The target is a site-specific DNA-methyltransferase (adenine-specific) from Phytoplasma.

Target sequence: MWRQSFQNPDHFVHKVQKIENYLYQHQEQTQQKQAFKHLLNQYNQNSRKSKKLTRSAIFYVLNKYAFRGITRYDRHNNLKATFGYKPKKNAHH

Starting minibinder: SNAVYVEADEENGILTIAIIDKKVLAKFKKGATVLVTAGDTTKTKKASYKELGSVPINFKKKDLKNVIYITIDPVGSDDNVLFVPFDPKKGNQ

Structure prediction before any mutation:
């Protein structure tokens, strides 16, 4: 059922959409901030080699919804970002 | 999804997570990392294939009152990551 292929752009887009829906599943911004923190923790804990597609999809969502689009790495190579309190944006166009 | 059962025992400070769909569980034969964000706390617990039938994680009572973000992340796969929503006030819906 699931496909494991970095050569399948629809697989990446599907993961991004799933993660985006997870981030915005609740209307309360405080809950969205919690989901953002959860995704950031997952990104930093995931293996860079065995979780490349998942990490890329999470990073795309984190970067899209971070405050001013700002992400950075600390000296321990952990991603740092703050939730931007943005509404969910559709990718229709 | 309906594939994952979650129960919050606020009185005893225990969150229990289980994969209950056999087809979904079959994707986790090498085990998983269970990542949970509840309140101000994020915890990680490794679970074997057998242990994924019931994964208990301790939290403070106050952390189990609000929305909890759960990821079940299979070992050795960049696919089949489960993003599990759970609201203790609504239960498993």
């Amino acid at each position: 059922m699931w496909r494991q292929s970095f050569q399948n752009p629809d697989h990446f887009v599907h993961k991004v959409q799933k993660i985006e829906n997870y981030l915005y599943q609740h209307q309360e911004q405080t809950q969205q901030k919690q989901a953002f923190k959860h995704l950031l923790n997952q990104y930093n804990q995931n293996s860079r080699k065995s979780k490349k597609l998942t990490r890329s999809a999470i990073f795309y969502v984190l970067n899209k919804y971070a405050f001013r689009g700002i992400t950075r790495y600390d000296r321990h190579n952990n991603l740092k970002a703050t939730f931007g309190y943005k509404p969910k944006k559709n990718a229709h166009h | 999804s309906n594939a994952v059962y979650v129960e919050a025992d606020e009185e005893n400070g225990i969150l229990t997570i289980a994969i209950i769909d056999k087809k979904v569980l079959a994707k986790f034969k090498k085990g998983a990392t269970v990542l949970v964000t509840a309140g101000d706390t994020t915890k990680t617990k490794k679970a074997s294939y057998k242990e994924l039938g019931s994964v208990p994680i301790n939290f403070k009572k106050k952390d189990l009152k609000n929305v909890i973000y759960i990821t079940i992340d299979p070992v050795g796969s960049d696919d089949n990551v489960l993003f599990v929503p759970f609201d203790p006030k609504k239960g498993n819906q």

All structures and outcomes here come from computer prediction, not from experiment.

## Trial 1

Binder V36 only grazes target H38, while T71 hydrogen-bonds to target H38 and Q42. Do V36->M and T71->A leave predicted binding unchanged?

No, it drops sharply, and no reliable complex emerges. Alanine lacks threonine's hydroxyl, a plausible cause, though methionine may contribute.

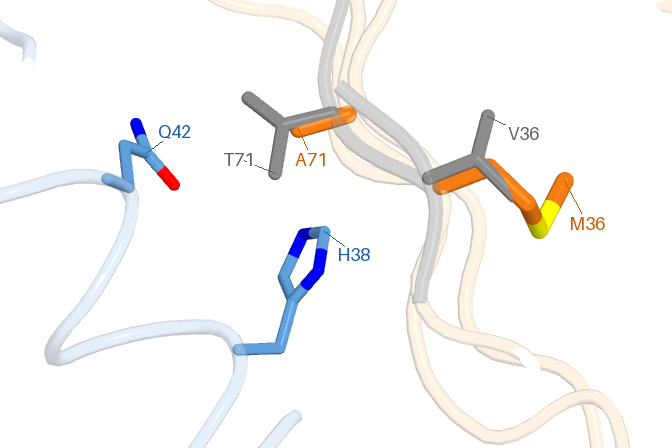
T71->A and V36->M are laid onto the earlier pose near target H38 and Q42, with old side chains gray, new ones orange and target residues blue. Each close-up shows one of several predicted models, with close polar atoms joined by dashes; the text goes by what most predictions agree on, which may be fewer bonds.

## Trial 2

Are V67->W and T71->Y bad news, given that binder V67 rests against target H26 and Q31, and T71 bonds to target H38 and Q42?

Yes, predicted binding suffers badly. The binder docks differently, with W67 on target K52 and Y71 against target F12, S56, F59 and Y60. The rings may be too bulky for the original site.

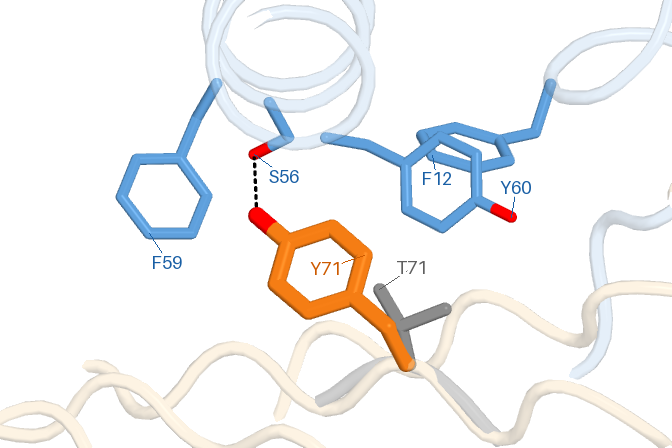
T71->Y is shown near target F12, S56, F59 and Y60, with the old binder laid onto the new pose.

## Trial 3

Binder E7 has no lasting target contact, and T44 hydrogen-bonds to target Q45. Do E7->K and T44->S compromise binding?

They don't; they strengthen it in the prediction, and both are carried forward. Serine keeps the bond through its own hydroxyl, and K7 makes no lasting contact. Binder D73 gains a bond to target Q42 while other contacts lapse, so the improvement has no clear explanation.

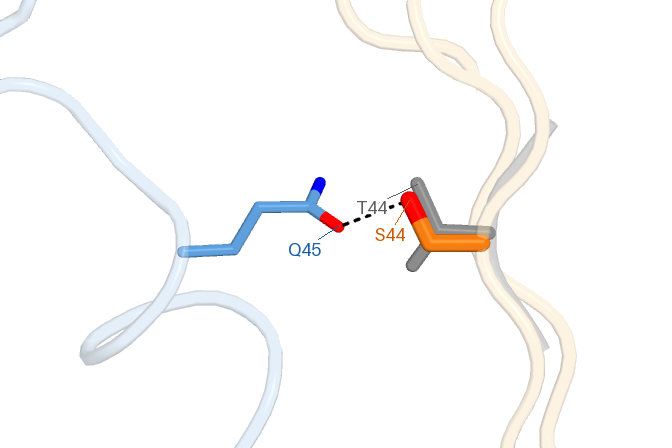
T44->S is shown beside target Q45.

## Trial 4

Binder V84 bonds through its backbone to target Y22, and P85 lies against target Y22 and Q25. Is the variant with V84->I and P85->K worse than the best design so far?

No, it is predicted to bind better, and both substitutions stay. I84 keeps the backbone bond, while K85 still touches target Y22 and bonds to the backbone of target Y22 and Q25. Binder Y69 also reaches target Q27. Replacing rigid proline may help this strand settle, though neither substitution is tested alone.

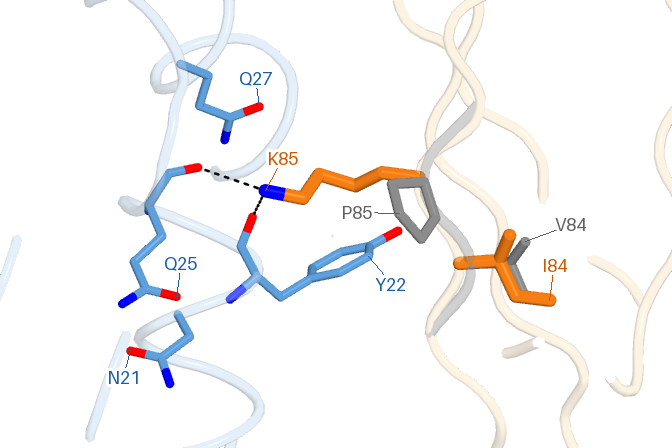
P85->K and V84->I are shown near target Y22, Q25 and Q27.

## Trial 5

Binder V67 now just brushes target Q31, while F83 nestles among target I19, Y22, L39, T54 and I58. Do V67->A and F83->Q leave predicted binding unchanged?

No, it falls steeply, with no dependable pose. Polar glutamine is probably a poor replacement for an aromatic ring in this largely hydrophobic pocket.

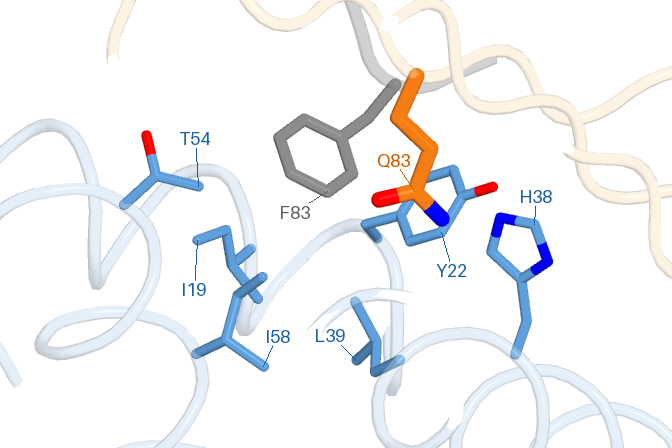
F83->Q is laid onto the earlier pose among target I19, Y22, L39 and I58.

## Trial 6

Are L35->I, A38->P and P74->I bad news, when binder L35 lies against target H38, N41 and Q42 and the other two lack lasting contacts?

Yes, predicted binding is far weaker, and no placement is convincing. Proline could disrupt its strand, or isoleucine's earlier branching could spoil the fit at 35.

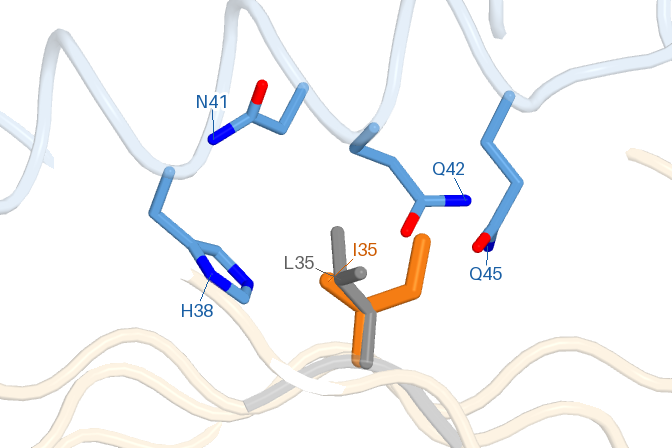
L35->I is laid onto the earlier pose near target H38, N41 and Q42.

## Trial 7

Binder I70 makes a backbone bond to target Y22, and T71 bonds to target H38 and touches target Q42. Do I70->V and T71->N compromise binding?

Yes, severely in the prediction, which gives no trustworthy pose. Asparagine is polar too, but may not reproduce threonine's geometry, and the smaller valine could alter the strand's packing.

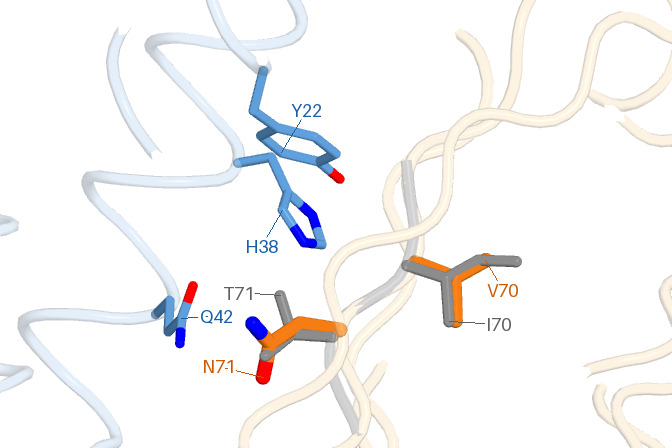
T71->N and I70->V are shown with target Y22, H38 and Q42.

## Trial 8

Binder T33 skims target Q45, and D73 hydrogen-bonds to target Q42. Is the variant with T33->L and D73->E worse than the best design so far?

No, their predicted binding is comparable, and neither substitution is kept. E73 preserves the bond and L33 settles against target Q45, but binder S44 loses its bond there and D78 leaves target L53. Gains and losses may cancel.

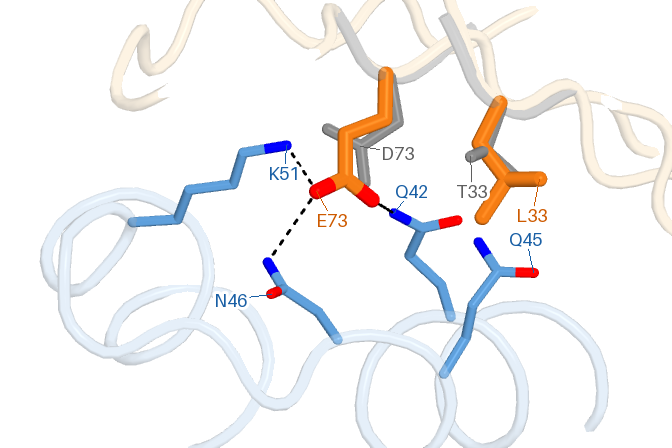
D73->E and T33->L are shown near target Q42 and Q45.

## Trial 9

Binder L35 contacts target H38, N41 and Q42, T41 grazes target K37, and D78 bonds with target K52, L53 and T54. Do L35->Q, T41->W and D78->K leave predicted binding unchanged?

No, it plunges, leaving no credible pose. Lysine cannot accept hydrogen bonds as aspartate does, and brings positive charge to a lysine-rich stretch. That is a likely cause, though the other substitutions may matter.

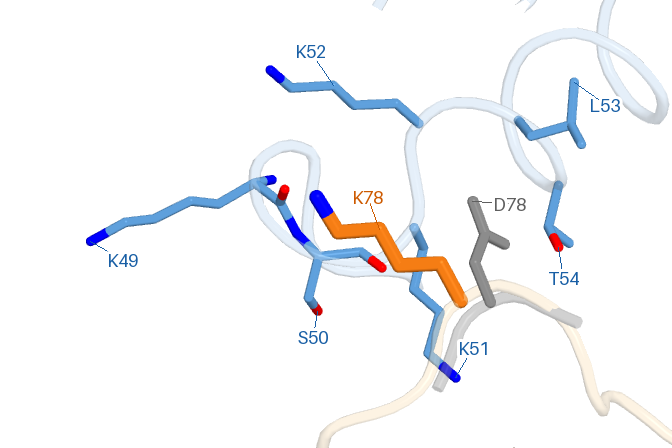
D78->K is laid onto the earlier pose near target K51, K52, L53 and T54.

## Trial 10

Binder L35 sits against target H38, N41 and Q42, I70 bonds through its backbone to target Y22, and S77 has no lasting contact. Are L35->I, I70->H and S77->V bad news?

Yes, predicted binding suffers greatly, and the pose is unresolved. L35->I again accompanies a loss, but polar histidine at 70 could also unsettle the binder's sheet.

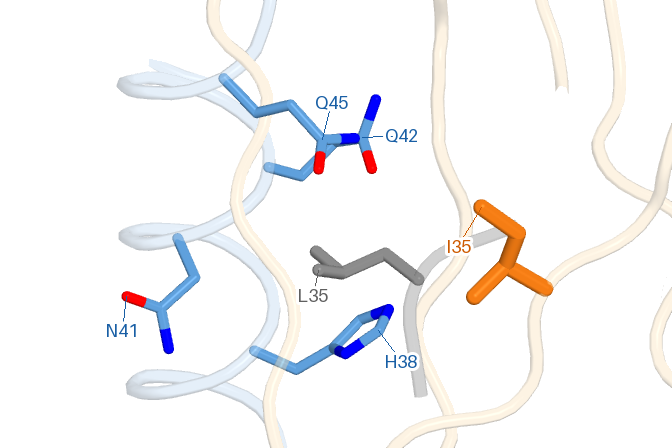
L35->I is laid onto the earlier pose beside target H38, N41 and Q42.

## Trial 11

Binder P56 makes no lasting target contact, and K85 bonds to the backbone of target Y22 and Q25. Do P56->S and K85->T compromise binding?

No, predicted binding is intact, though the pair is not adopted. T85 touches target Y22, Q25 and H26 and bonds to target Q25, while S56 stays out of contact. Lysine's reach and charge seem dispensable here.

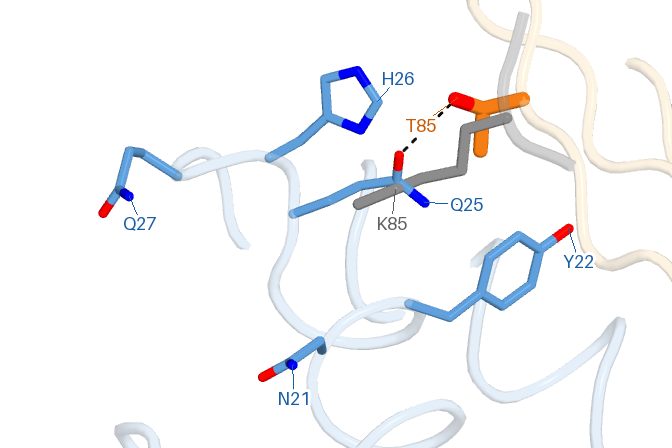
K85->T is shown near target Y22, Q25 and H26.

## Trial 12

Binder F83 occupies the pocket of target I19, Y22, L39, T54 and I58, while I84 and K85 both bond to target Y22. Is the variant with F83->W, I84->V and K85->S worse than the best design so far?

No, it is predicted to be better, and all three are carried forward. W83 adds target K18 and Q42 to its contacts while giving up target T54. V84 keeps the backbone bond, and S85 bonds to target Q25 and H26. The larger ring may fill the pocket more fully, though its share of the gain is unknown.

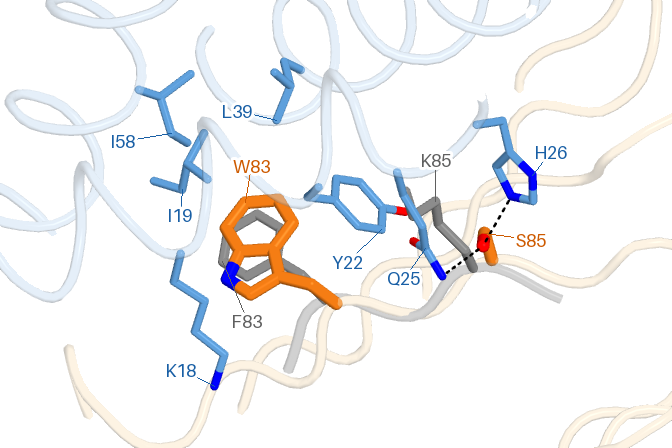
F83->W and K85->S are shown with target K18, I19, Y22, Q25, H26, L39 and I58.

## Trial 13

Binder I70 bonds to target Y22, D78 to target K15, L53 and T54, and D79 to target H11, with a salt bridge to target K15. Do I70->L, D78->N and D79->E leave predicted binding unchanged?

No, it drops heavily, with no reliable docking. These substitutions look mild, but the loop may need aspartate's exact charge and length, or the strand may need isoleucine's shape.

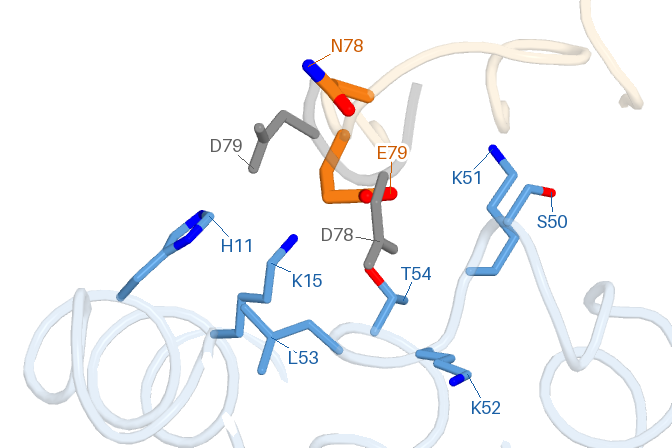
D78->N and D79->E are laid onto the earlier pose near target H11, K15, L53 and T54.

## Trial 14

Binder L35 contacts target H38, N41 and Q42. Y69 lies among target Y22, H26, Q34, A35 and H38 and bonds to the backbone of target Q31, while D73 forms a salt bridge with target K51. Are L35->K, Y69->L and D73->N bad news?

Yes, predicted binding is much weaker. K35 shifts to target Q45 and N46, L69 keeps most of the packing but loses target H26 and Q31, and neutral N73 keeps a bond to target Q42 without the salt bridge. These losses probably add up.

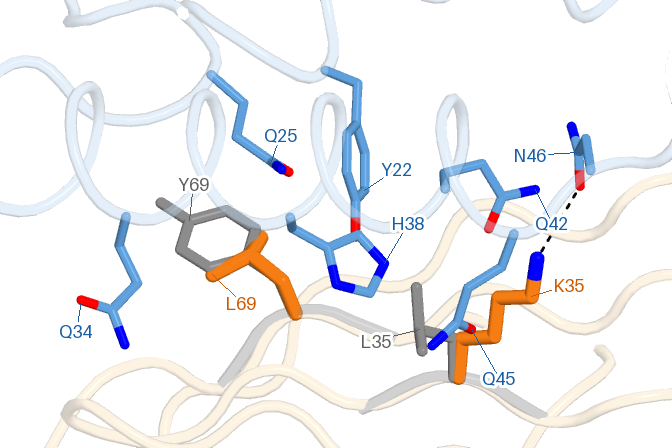
Y69->L and L35->K are shown near target Y22, Q34, H38, Q45 and N46.

## Trial 15

Binder V84 makes a backbone bond to target Y22, and S85 bonds to target Q25 and H26. Do V84->L and S85->L compromise binding?

No, predicted binding holds about level, and the best design so far stands. L84 retains the bond, which needs no particular side chain, and L85 leans on target Q25. Packing can apparently stand in for serine's hydrogen bonds.

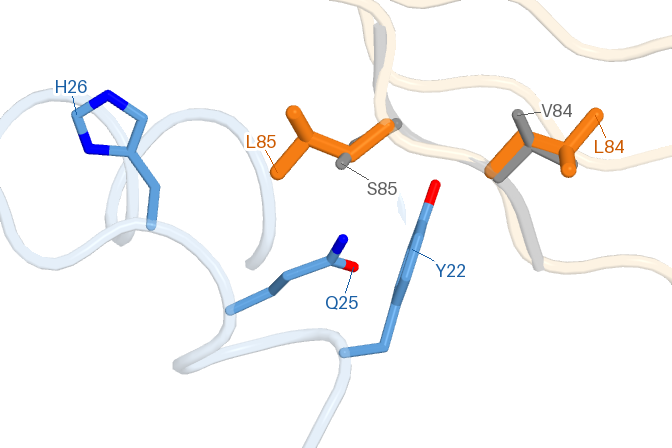
S85->L and V84->L are shown near target Y22, Q25 and H26.

## Trial 16

Binder L35 and T71 both contact target H38 and Q42, T71 with hydrogen bonds to the histidine. Is the variant with L35->K and T71->A worse than the best design so far?

Yes, far worse in the prediction. K35 touches target Q42 and bonds to target N46, while A71 only brushes its target neighbours. Both lose their hold on target H38, which likely explains the drop.

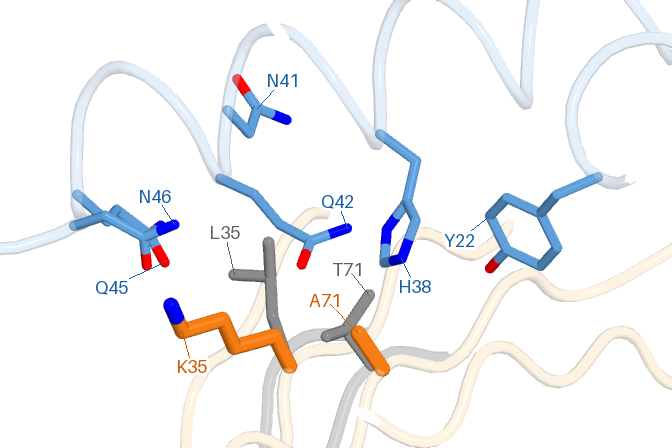
L35->K and T71->A are shown near target H38, Q42 and N46.

## Trial 17

Binder Y69 spans target Y22 to H38, T71 bonds to target H38, and D78 bonds to target K15, L53 and T54. Do Y69->Q, T71->G and D78->F leave predicted binding unchanged?

No, it falls drastically, and no convincing complex remains. An aromatic ring, a hydroxyl and a carboxylate vanish from their sites together, and any could be responsible.

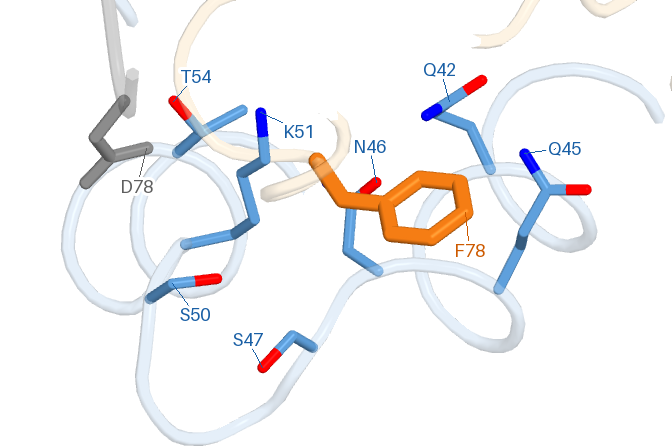
D78->F is laid onto the earlier pose near target S50, K51 and T54.

## What does this target want from a binder?

The best design comes from trial 12 and carries E7->K, T44->S, F83->W and P85->S. It is predicted to bind far better than the start, with a confidently modelled interface.

Final sequence: SNAVYVKADEENGILTIAIIDKKVLAKFKKGATVLVTAGDTTKSKKASYKELGSVPINFKKKDLKNVIYITIDPVGSDDNVLWVSFDPKKGNQ

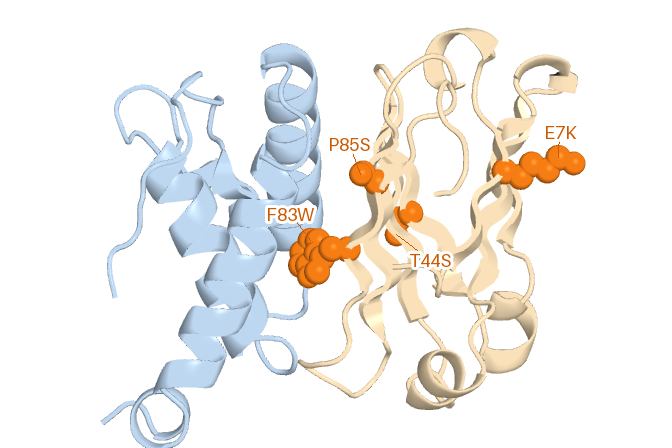
The final complex shows the target in pale blue and the binder in pale orange, with side chains that differ from the start as orange spheres.

The predictions favor a large aromatic residue at binder position 83, in the pocket of target I19, Y22, L39 and I58. Around target H38 they favor binder L35 for packing, Y69 for its ring and hydroxyl, and T71 as a compact hydrogen-bonding partner, with I70 preserved between the last two. They also favor short acidic side chains at binder 78 and 79, facing target H11, K15 and the backbone around L53 and T54.

There is more freedom at binder 84, which accepts valine, isoleucine or leucine, and at 85, which accepts polar or hydrophobic residues. Either acid appears to serve at 73, and either small hydroxyl residue at 44.

The predictions argue against a polar residue at binder 83, loss of the acid at 78, and even conservative replacements at 35, 69, 70 and 71. Every trial combines substitutions, so these preferences are inferences rather than isolated effects.